Mutations in a minibinder modeled against a Sporichthya DUF2267 protein

An arginine stood out on the largely hydrophobic site of this target, a DUF2267 domain-containing protein from Sporichthya, where it paired with two aspartates of a 67-residue, two-helix minibinder. All structures here were modeled, so every effect on binding is a prediction and not a measurement.

Target sequence: MDQDEFIEQVRIRARLSSRSEVERAIAAALETLGEAMANSAAVSLASKLPGEIGDHLRRTAADPEVPRIPIEQFFARVAEREGVPRHAAITHSTAVLKVAGEARRSAPTYVSAESGLSFANLFSGFFGAAARSA

Starting binder: MSEEELADEIVDFVLEFLVQYAAALRAGASEETIRKFLRVMEKKLIELIKKYIEFVKEKEKKEKKKD

This is the structural model for those sequences.
Amino acid sequence: MDQDEFIEQVRIRARLSSRSEVERAIAAALETLGEAMANSAAVSLASKLPGEIGDHLRRTAADPEVPRIPIEQFFARVAEREGVPRHAAITHSTAVLKVAGEARRSAPTYVSAESGLSFANLFSGFFGAAARSA
Amino acid sequence: MSEEELADEIVDFVLEFLVQYAAALRAGASEETIRKFLRVMEKKLIELIKKYIEFVKEKEKKEKKKD
């Protein structure tokens, strides 16, 4: 799946009318996902996304100054980034996440994450706030 | 199963979890239902991460013996 195909698939599923709306939806969802995921998981996913799509995810996931967000705040955070009501952000994020999953499964399985650097620290803190609040 | 395939399994789980979370919110699930859902999914993710960490530790141990 190339970048234009990714954008078109998101447009259809999110029922959006313009490319700029679709690009905002993609950026908001993936930047927020990078804040929610451990760095290595986000980098692995980003490596399997077409063109510049993965850069949204890398931007937040790779920045050590970006605080990890609690998963409960995920869709509220997407809505803030995208500038839409929360229910729209939920609908748009669903489309983005489904297409990202399809694009990832279409990529060769031997496209490796960088070895030795990322795997020791996978997924730390992903549900940290949820575990504390229980 | 390779290290990359285990990492892919965890990424697949996270994407599917967020889609399910979105669906529950759209359906108007109660705060209690959401909280229980998140705790169940956290436990499943922790088990996948433990499996992955154990795999990496065994791989590193075997590589050290070869060196």

The binder's first helix ran from that arginine, target Arg104, past nonpolar target residues including Met37, Leu45, Ile71, Phe74, Phe75 and Leu97. Its second helix lay mainly against target Phe119, Phe123, Phe126 and Phe127. Each step mutated the template, meaning the best design so far, and was compared with it.

Step 1. V14A, L15I and L18I altered the first helix, where Val14 had touched target Met37 and Phe126, Leu15 target Leu45, and Leu18 target Ile71, Phe74 and Leu97. The variant was inferior by the score and was dropped. Ile15 moved to target Leu97 and Ile18 added Phe75 and Phe126, but Ala14 made no stable contact and binder Phe17 lost Phe126. Alanine may have left a gap, although its effect was not isolated.

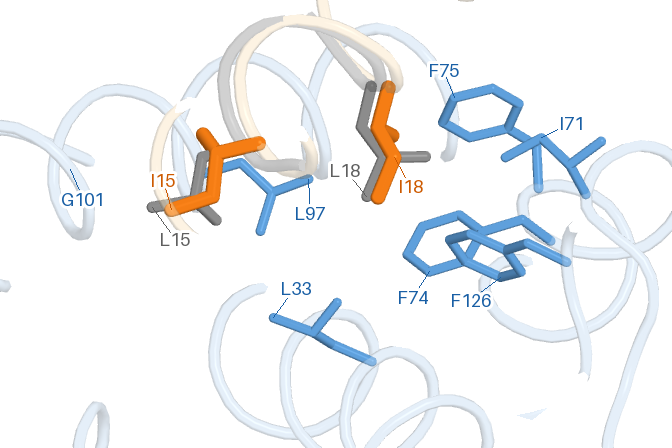
L18I and L15I near target Ile71, Phe74, Phe75 and Leu97, with old side chains gray, new ones orange and target residues blue. Each close-up shows one of several predicted models, with close polar atoms joined by dashes; only those that persist from model to model count as bonds in the text.

Step 2. E4Q, L38R and M41N were combined. Glu4 had rested on target Tyr110, Val111 and Ser112, hydrogen bonding to the serine backbone; Leu38 had touched target Glu72, and Met41 had grazed Phe127. The set was predicted to weaken binding and was not kept. Gln4 touched only target Thr109, Arg38 lay against Ile71 and Phe127, and Asn41 still grazed Phe127. The lost hydrogen bond was one possible cost.

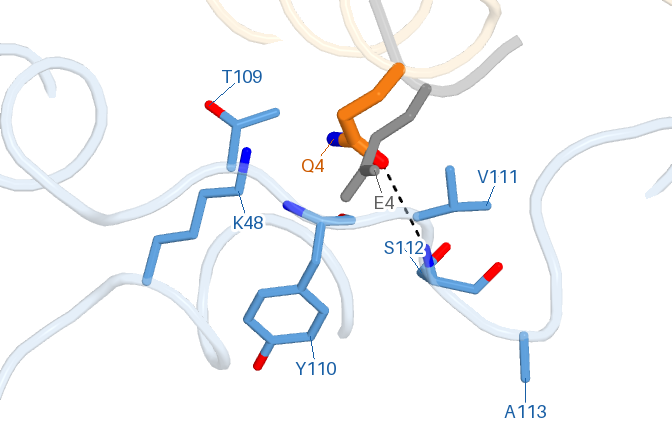
E4Q beside target Thr109, Tyr110, Val111 and Ser112.

Step 3. Y21R replaced a tyrosine that lay against target Ile71 and Phe75. The mutation was computed to be unfavorable, and the template stood. No reliable pose emerged, but a flexible, charged side chain probably covered these nonpolar residues less well than a flat ring.

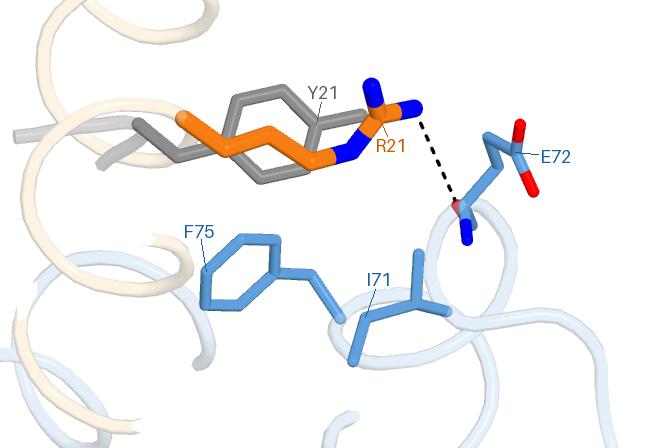
Y21R with target Ile71, Glu72 and Phe75.

Step 4. L18W changed the leucine seated among target Ile71, Phe74 and Leu97. It was predicted to be highly damaging and was discarded. The binder could not be placed with confidence. Since tryptophan is also hydrophobic, its bulk was the likelier problem in this pocket.

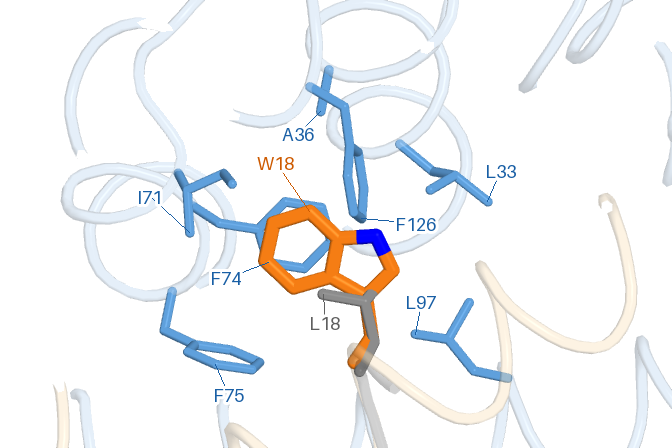
L18W among target Leu33, Ile71, Phe74, Phe75 and Leu97.

Step 5. L15Y, L18K and E42N replaced Leu15, which touched target Leu45; Leu18, in its pocket; and Glu42, which lay on target Phe127. Together they were predicted to be tolerated, with no clear gain, so the template was retained. The binder, however, adopted a different pose: Tyr15 had no stable partner, Lys18 brushed target Leu117 and Asn121, and Asn42 met Gly116. The result therefore did not show that the original pocket could accept a charge.

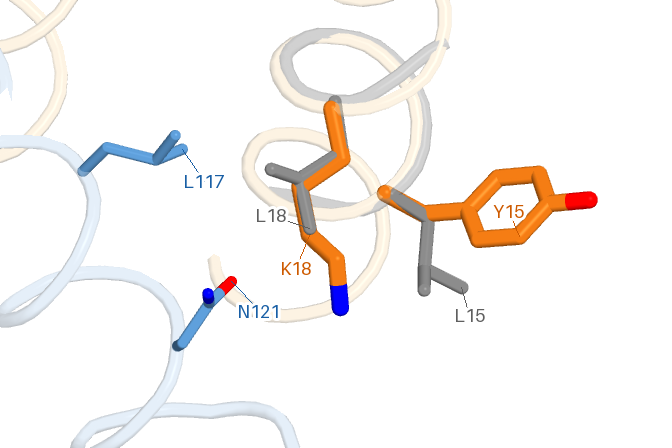
L18K and L15Y with target Leu117 and Asn121, the old binder superposed on the new pose.

Step 6. Y52H changed a second-helix tyrosine that rested on target Phe119. The mutation was predicted to be harmless but offered no advantage and was not adopted. His52 touched target Ser115 and Gly116 and hydrogen bonded to the glycine backbone, which may have offset the lost aromatic contact.

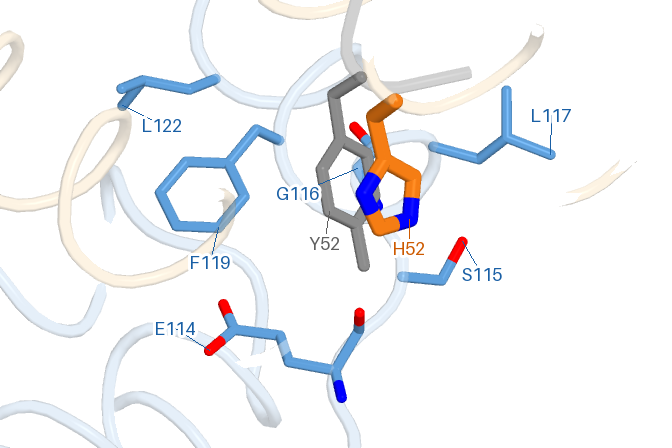
Y52H near target Ser115, Gly116 and Phe119.

Step 7. V14I, L18I and E42R were applied to Val14, on target Met37 and Phe126; Leu18, on Ile71, Phe74 and Leu97; and Glu42, on Phe127. This variant was superior by the score and became the template. Ile14 kept the valine's partners, Ile18 added target Phe75 and Phe126, and Arg42 formed a salt bridge with target Glu72 while still touching Phe127. Binder Tyr21 gained Glu72, and Phe17 lost Phe126. Because L18I had made the same contacts in step 1, the accompanying mutations probably explained the difference, perhaps through a fuller position 14 and the new charge pair.

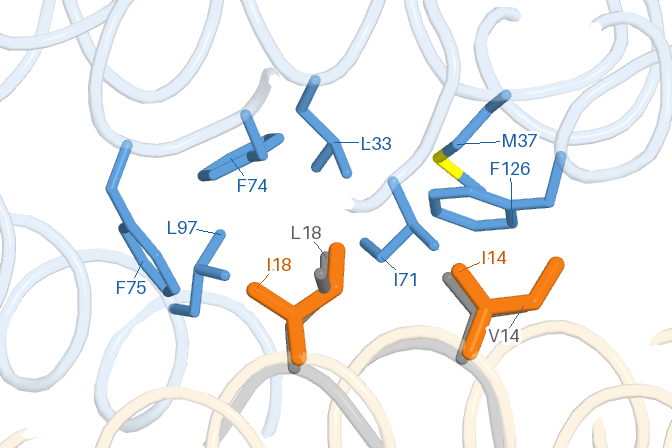
L18I and V14I against target Met37, Ile71, Phe74, Phe75, Leu97 and Phe126.

Step 8. V19Y, R26S and L45V affected binder Val19, Arg26 and Leu45, which had touched target Lys98, Ile90 and Phe127, respectively. The combination was computed to be strongly unfavorable and was rejected. With no dependable pose, crowding by the tyrosine could not be distinguished from lost packing at the two shortened side chains.

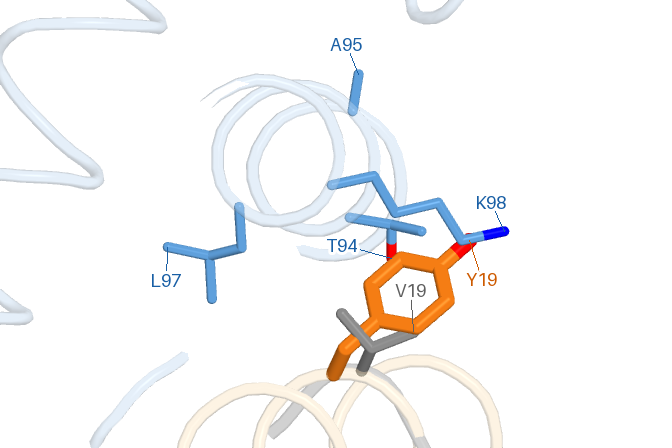
V19Y near target Thr94, Leu97 and Lys98, the variant superposed on the earlier design's pose.

Step 9. R42P replaced the arginine that paired with target Glu72 and lay on Phe127. It was predicted to be harmful, and Arg42 stayed. Pro42 held no lasting contact with the target. Proline also lacks the backbone hydrogen that a helix needs, so the cost may have reflected distortion as well as the missing salt bridge.

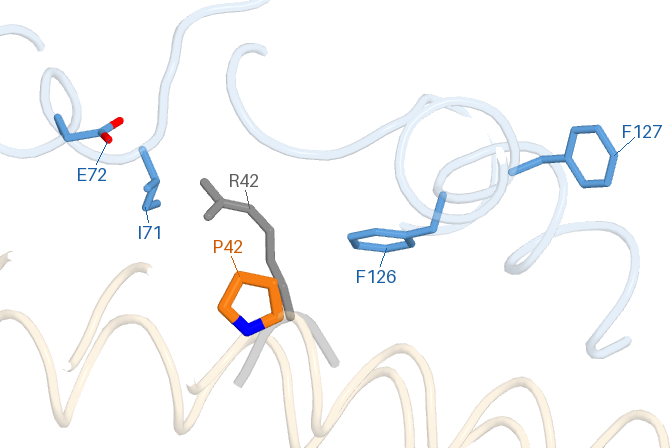
R42P with target Ile71, Glu72, Phe126 and Phe127.

Step 10. Y21E, I46M and Y52W came together. Tyr21 had covered target Ile71, Glu72 and Phe75, Ile46 had touched Phe123, and Tyr52 had touched Phe119. The variant was far inferior by the score and was set aside. Its pose was uncertain. Glutamate at position 21 would have removed the ring and placed like charges together near target Glu72, though the other mutations may have contributed.

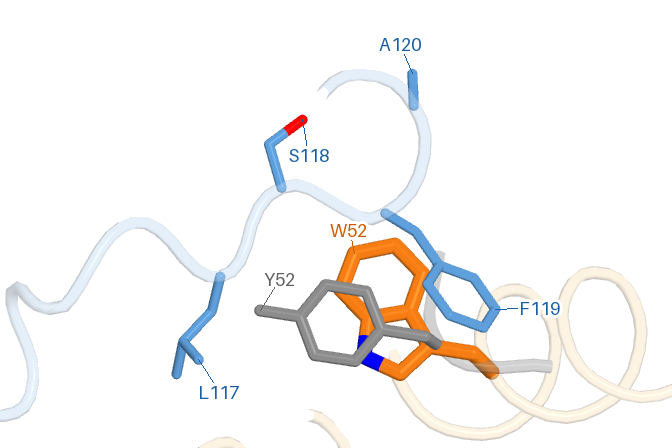
Y52W beside target Leu117, Ser118, Phe119 and Ala120.

Step 11. A7M changed a first-helix alanine that touched target Phe119. This single mutation was predicted to strengthen binding greatly and entered the template. The pose shifted, and Met7 lay against target Ser40, Ala41 and Ser44. Binder Asp12 lost a salt bridge to target Arg105, Ile18 lost Phe126, and Arg42 lost Phe127. The long, flexible side chain apparently reached a patch of small residues that alanine could not, and the resulting fit seemed to outweigh those losses.

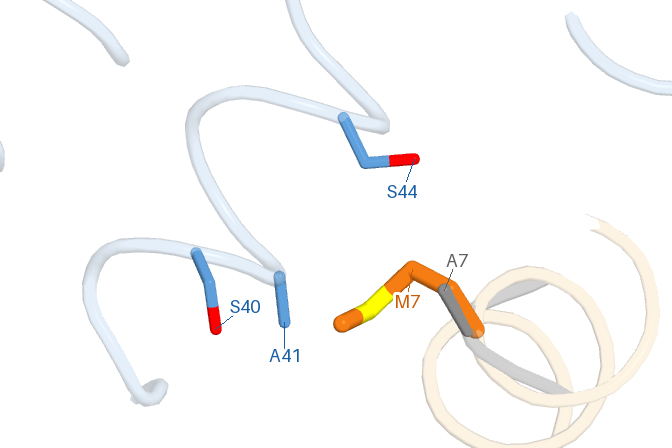
A7M with target Ser40, Ala41 and Ser44, the old binder superposed on the new pose.

Step 12. Y21A, A22G and V40E replaced Tyr21, on target Ile71, Glu72 and Phe75; Ala22, on Phe75; and Val40, on Phe126. They were predicted to be very harmful and were not carried forward. In a shifted pose, Ala21 only grazed target Phe75, and Gly22 only grazed Phe75, Ile90 and Thr94. Glu40 remained on Phe126, and binder Met41 gained Phe127. Thinner coverage of Phe75 was a plausible cause, along with glycine's tendency to loosen helices.

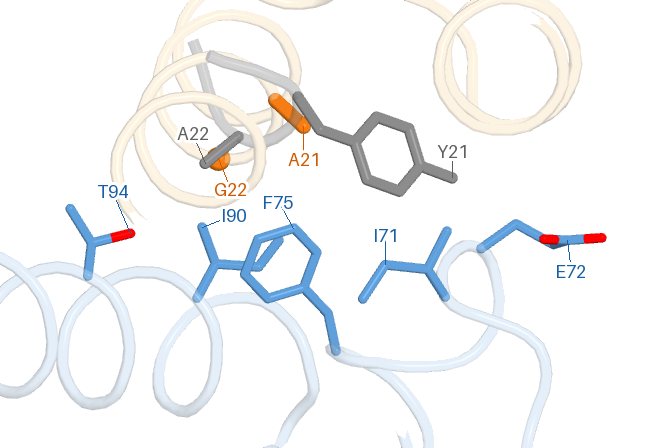
Y21A and A22G near target Ile71, Glu72, Phe75, Ile90 and Thr94.

Step 13. R26N changed the arginine resting on target Ile90, toward the end of the first helix. Predicted binding was essentially unchanged, and the template kept Arg26. Asn26 made only glancing contact with Ile90, suggesting that this peripheral interaction contributed little.

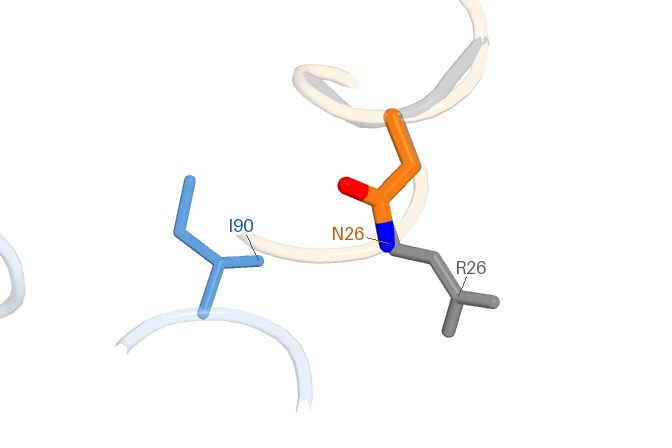
R26N beside target Ile90, the old binder superposed on the new pose.

Step 14. L15F, Y21D and M41F were introduced where Leu15 had touched target Leu97, Tyr21 had covered Ile71, Glu72 and Phe75, and Met41 had no consistent partner. The set was predicted to weaken binding sharply and was abandoned. No trustworthy pose was obtained. As in step 10, an acid had replaced the ring beside target Glu72, but crowding by either new phenylalanine was also possible.

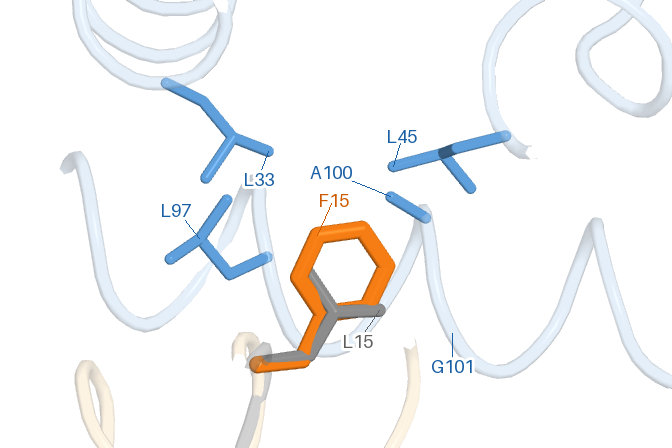
L15F near target Leu33, Leu45 and Leu97, the variant superposed on the earlier design's pose.

Step 15. D12E, A22I and E32F changed Asp12, salt-bridged to target Arg104; Ala22, on target Phe75; and Glu32, which had no stable contact. The computed effect was highly unfavorable, leaving the template in place. The model did not settle on a pose, so the cause remained open. D12E preserved the charge, whereas A22I added branched bulk where there may have been little room.

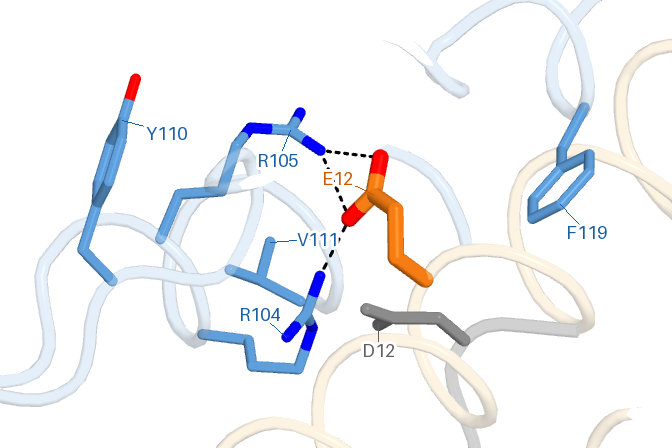
D12E with target Arg104, Arg105, Tyr110 and Val111.

Step 16. D8N, V11I and D67V replaced Asp8, salt-bridged to target Lys48 and Arg104; Val11, on target Ala41, Leu45 and Arg104; and the terminal Asp67, which had no regular partner. The trio was predicted to be advantageous and formed the new template. The pose shifted, and Ile11 added target Met37 and Ser44. Asn8 exchanged the salt bridges for a hydrogen bond to Arg104, binder Asp12 gained packing against that arginine, and Val67 stayed free. Fuller packing at position 11 was a likely contributor, though it was not tested alone.

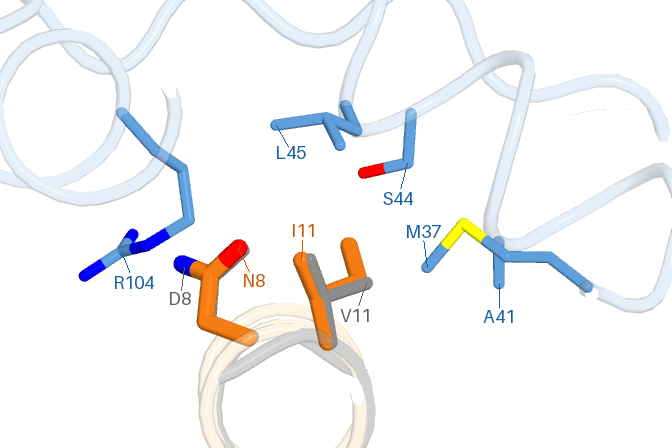
V11I and D8N with target Met37, Ala41, Ser44, Leu45 and Arg104, the old binder superposed on the new pose.

Step 17. N8R, I18N and I46K altered Asn8, hydrogen bonded to target Arg104; Ile18, among Ile71, Phe74, Phe75 and Leu97; and Ile46, on Phe127. The variant was predicted to be severely damaging and was dropped. It lacked a credible pose. Each mutation was a possible cause, since one set arginine against arginine and the others brought polar groups to hydrophobic surfaces.

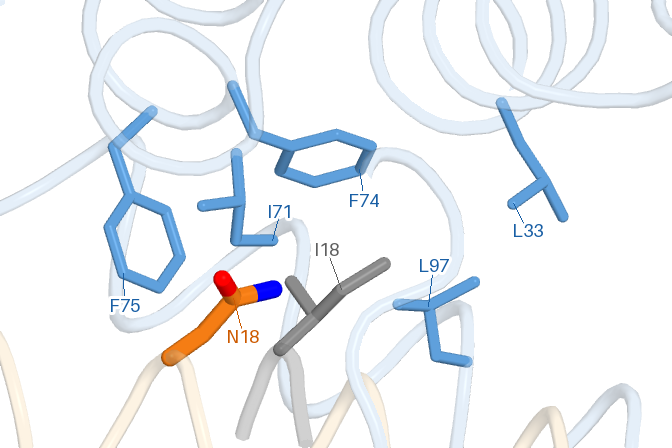
I18N among target Leu33, Ile71, Phe74, Phe75 and Leu97.

The best design overall came from step 16 and carried A7M, D8N, V11I, V14I, L18I, E42R and D67V. It was far superior to the starting binder by the score, and its interface was modeled with confidence.

Final binder: MSEEELMNEIIDFILEFIVQYAAALRAGASEETIRKFLRVMRKKLIELIKKYIEFVKEKEKKEKKKV

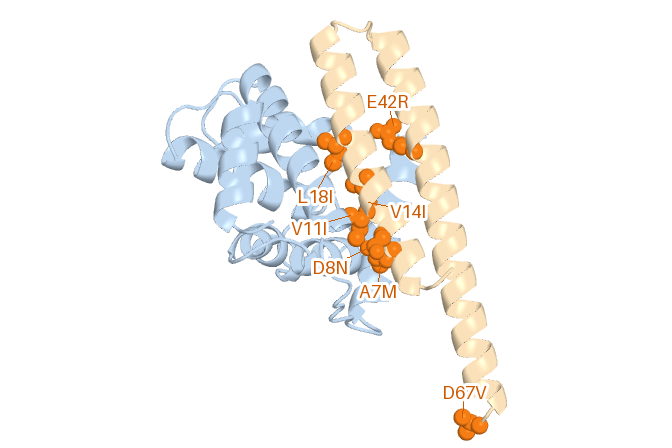
The final complex, with the target pale blue, the binder pale orange and side chains that differ from the start as orange spheres.

Overall, the predictions favored a closely fitted hydrophobic stripe on the binder's first helix. The clearest single gain came from methionine at position 7, against target Ser40 and Ala41. Isoleucines at 11 and 14 covered target Met37, Leu15 met target Leu33, Leu45 and Leu97, and Ile18 sat among target Ile71, Phe74, Phe75 and Leu97, although all three isoleucines arrived alongside other mutations. Tyr21 and a small Ala22 covered target Phe75, and every variant that replaced Tyr21 was predicted to bind less well. On the second helix, Leu45, Ile46, Ile49, Ile53 and Val56 supplied aliphatic partners for the target's cluster of phenylalanines.

Around this core, the favored design paired Glu4 with target Lys48, Asn8 and Asp12 with target Arg104, and Arg42 with target Glu72. Positions 26 and 52 each tolerated a smaller polar residue. The predictions argued against tryptophan at 18, arginine at 21 and proline at 42. Less directly, from combined mutations, they discouraged acids at 21, shrinking positions 14, 21 or 22, enlarging 22, and placing a positive charge opposite target Arg104.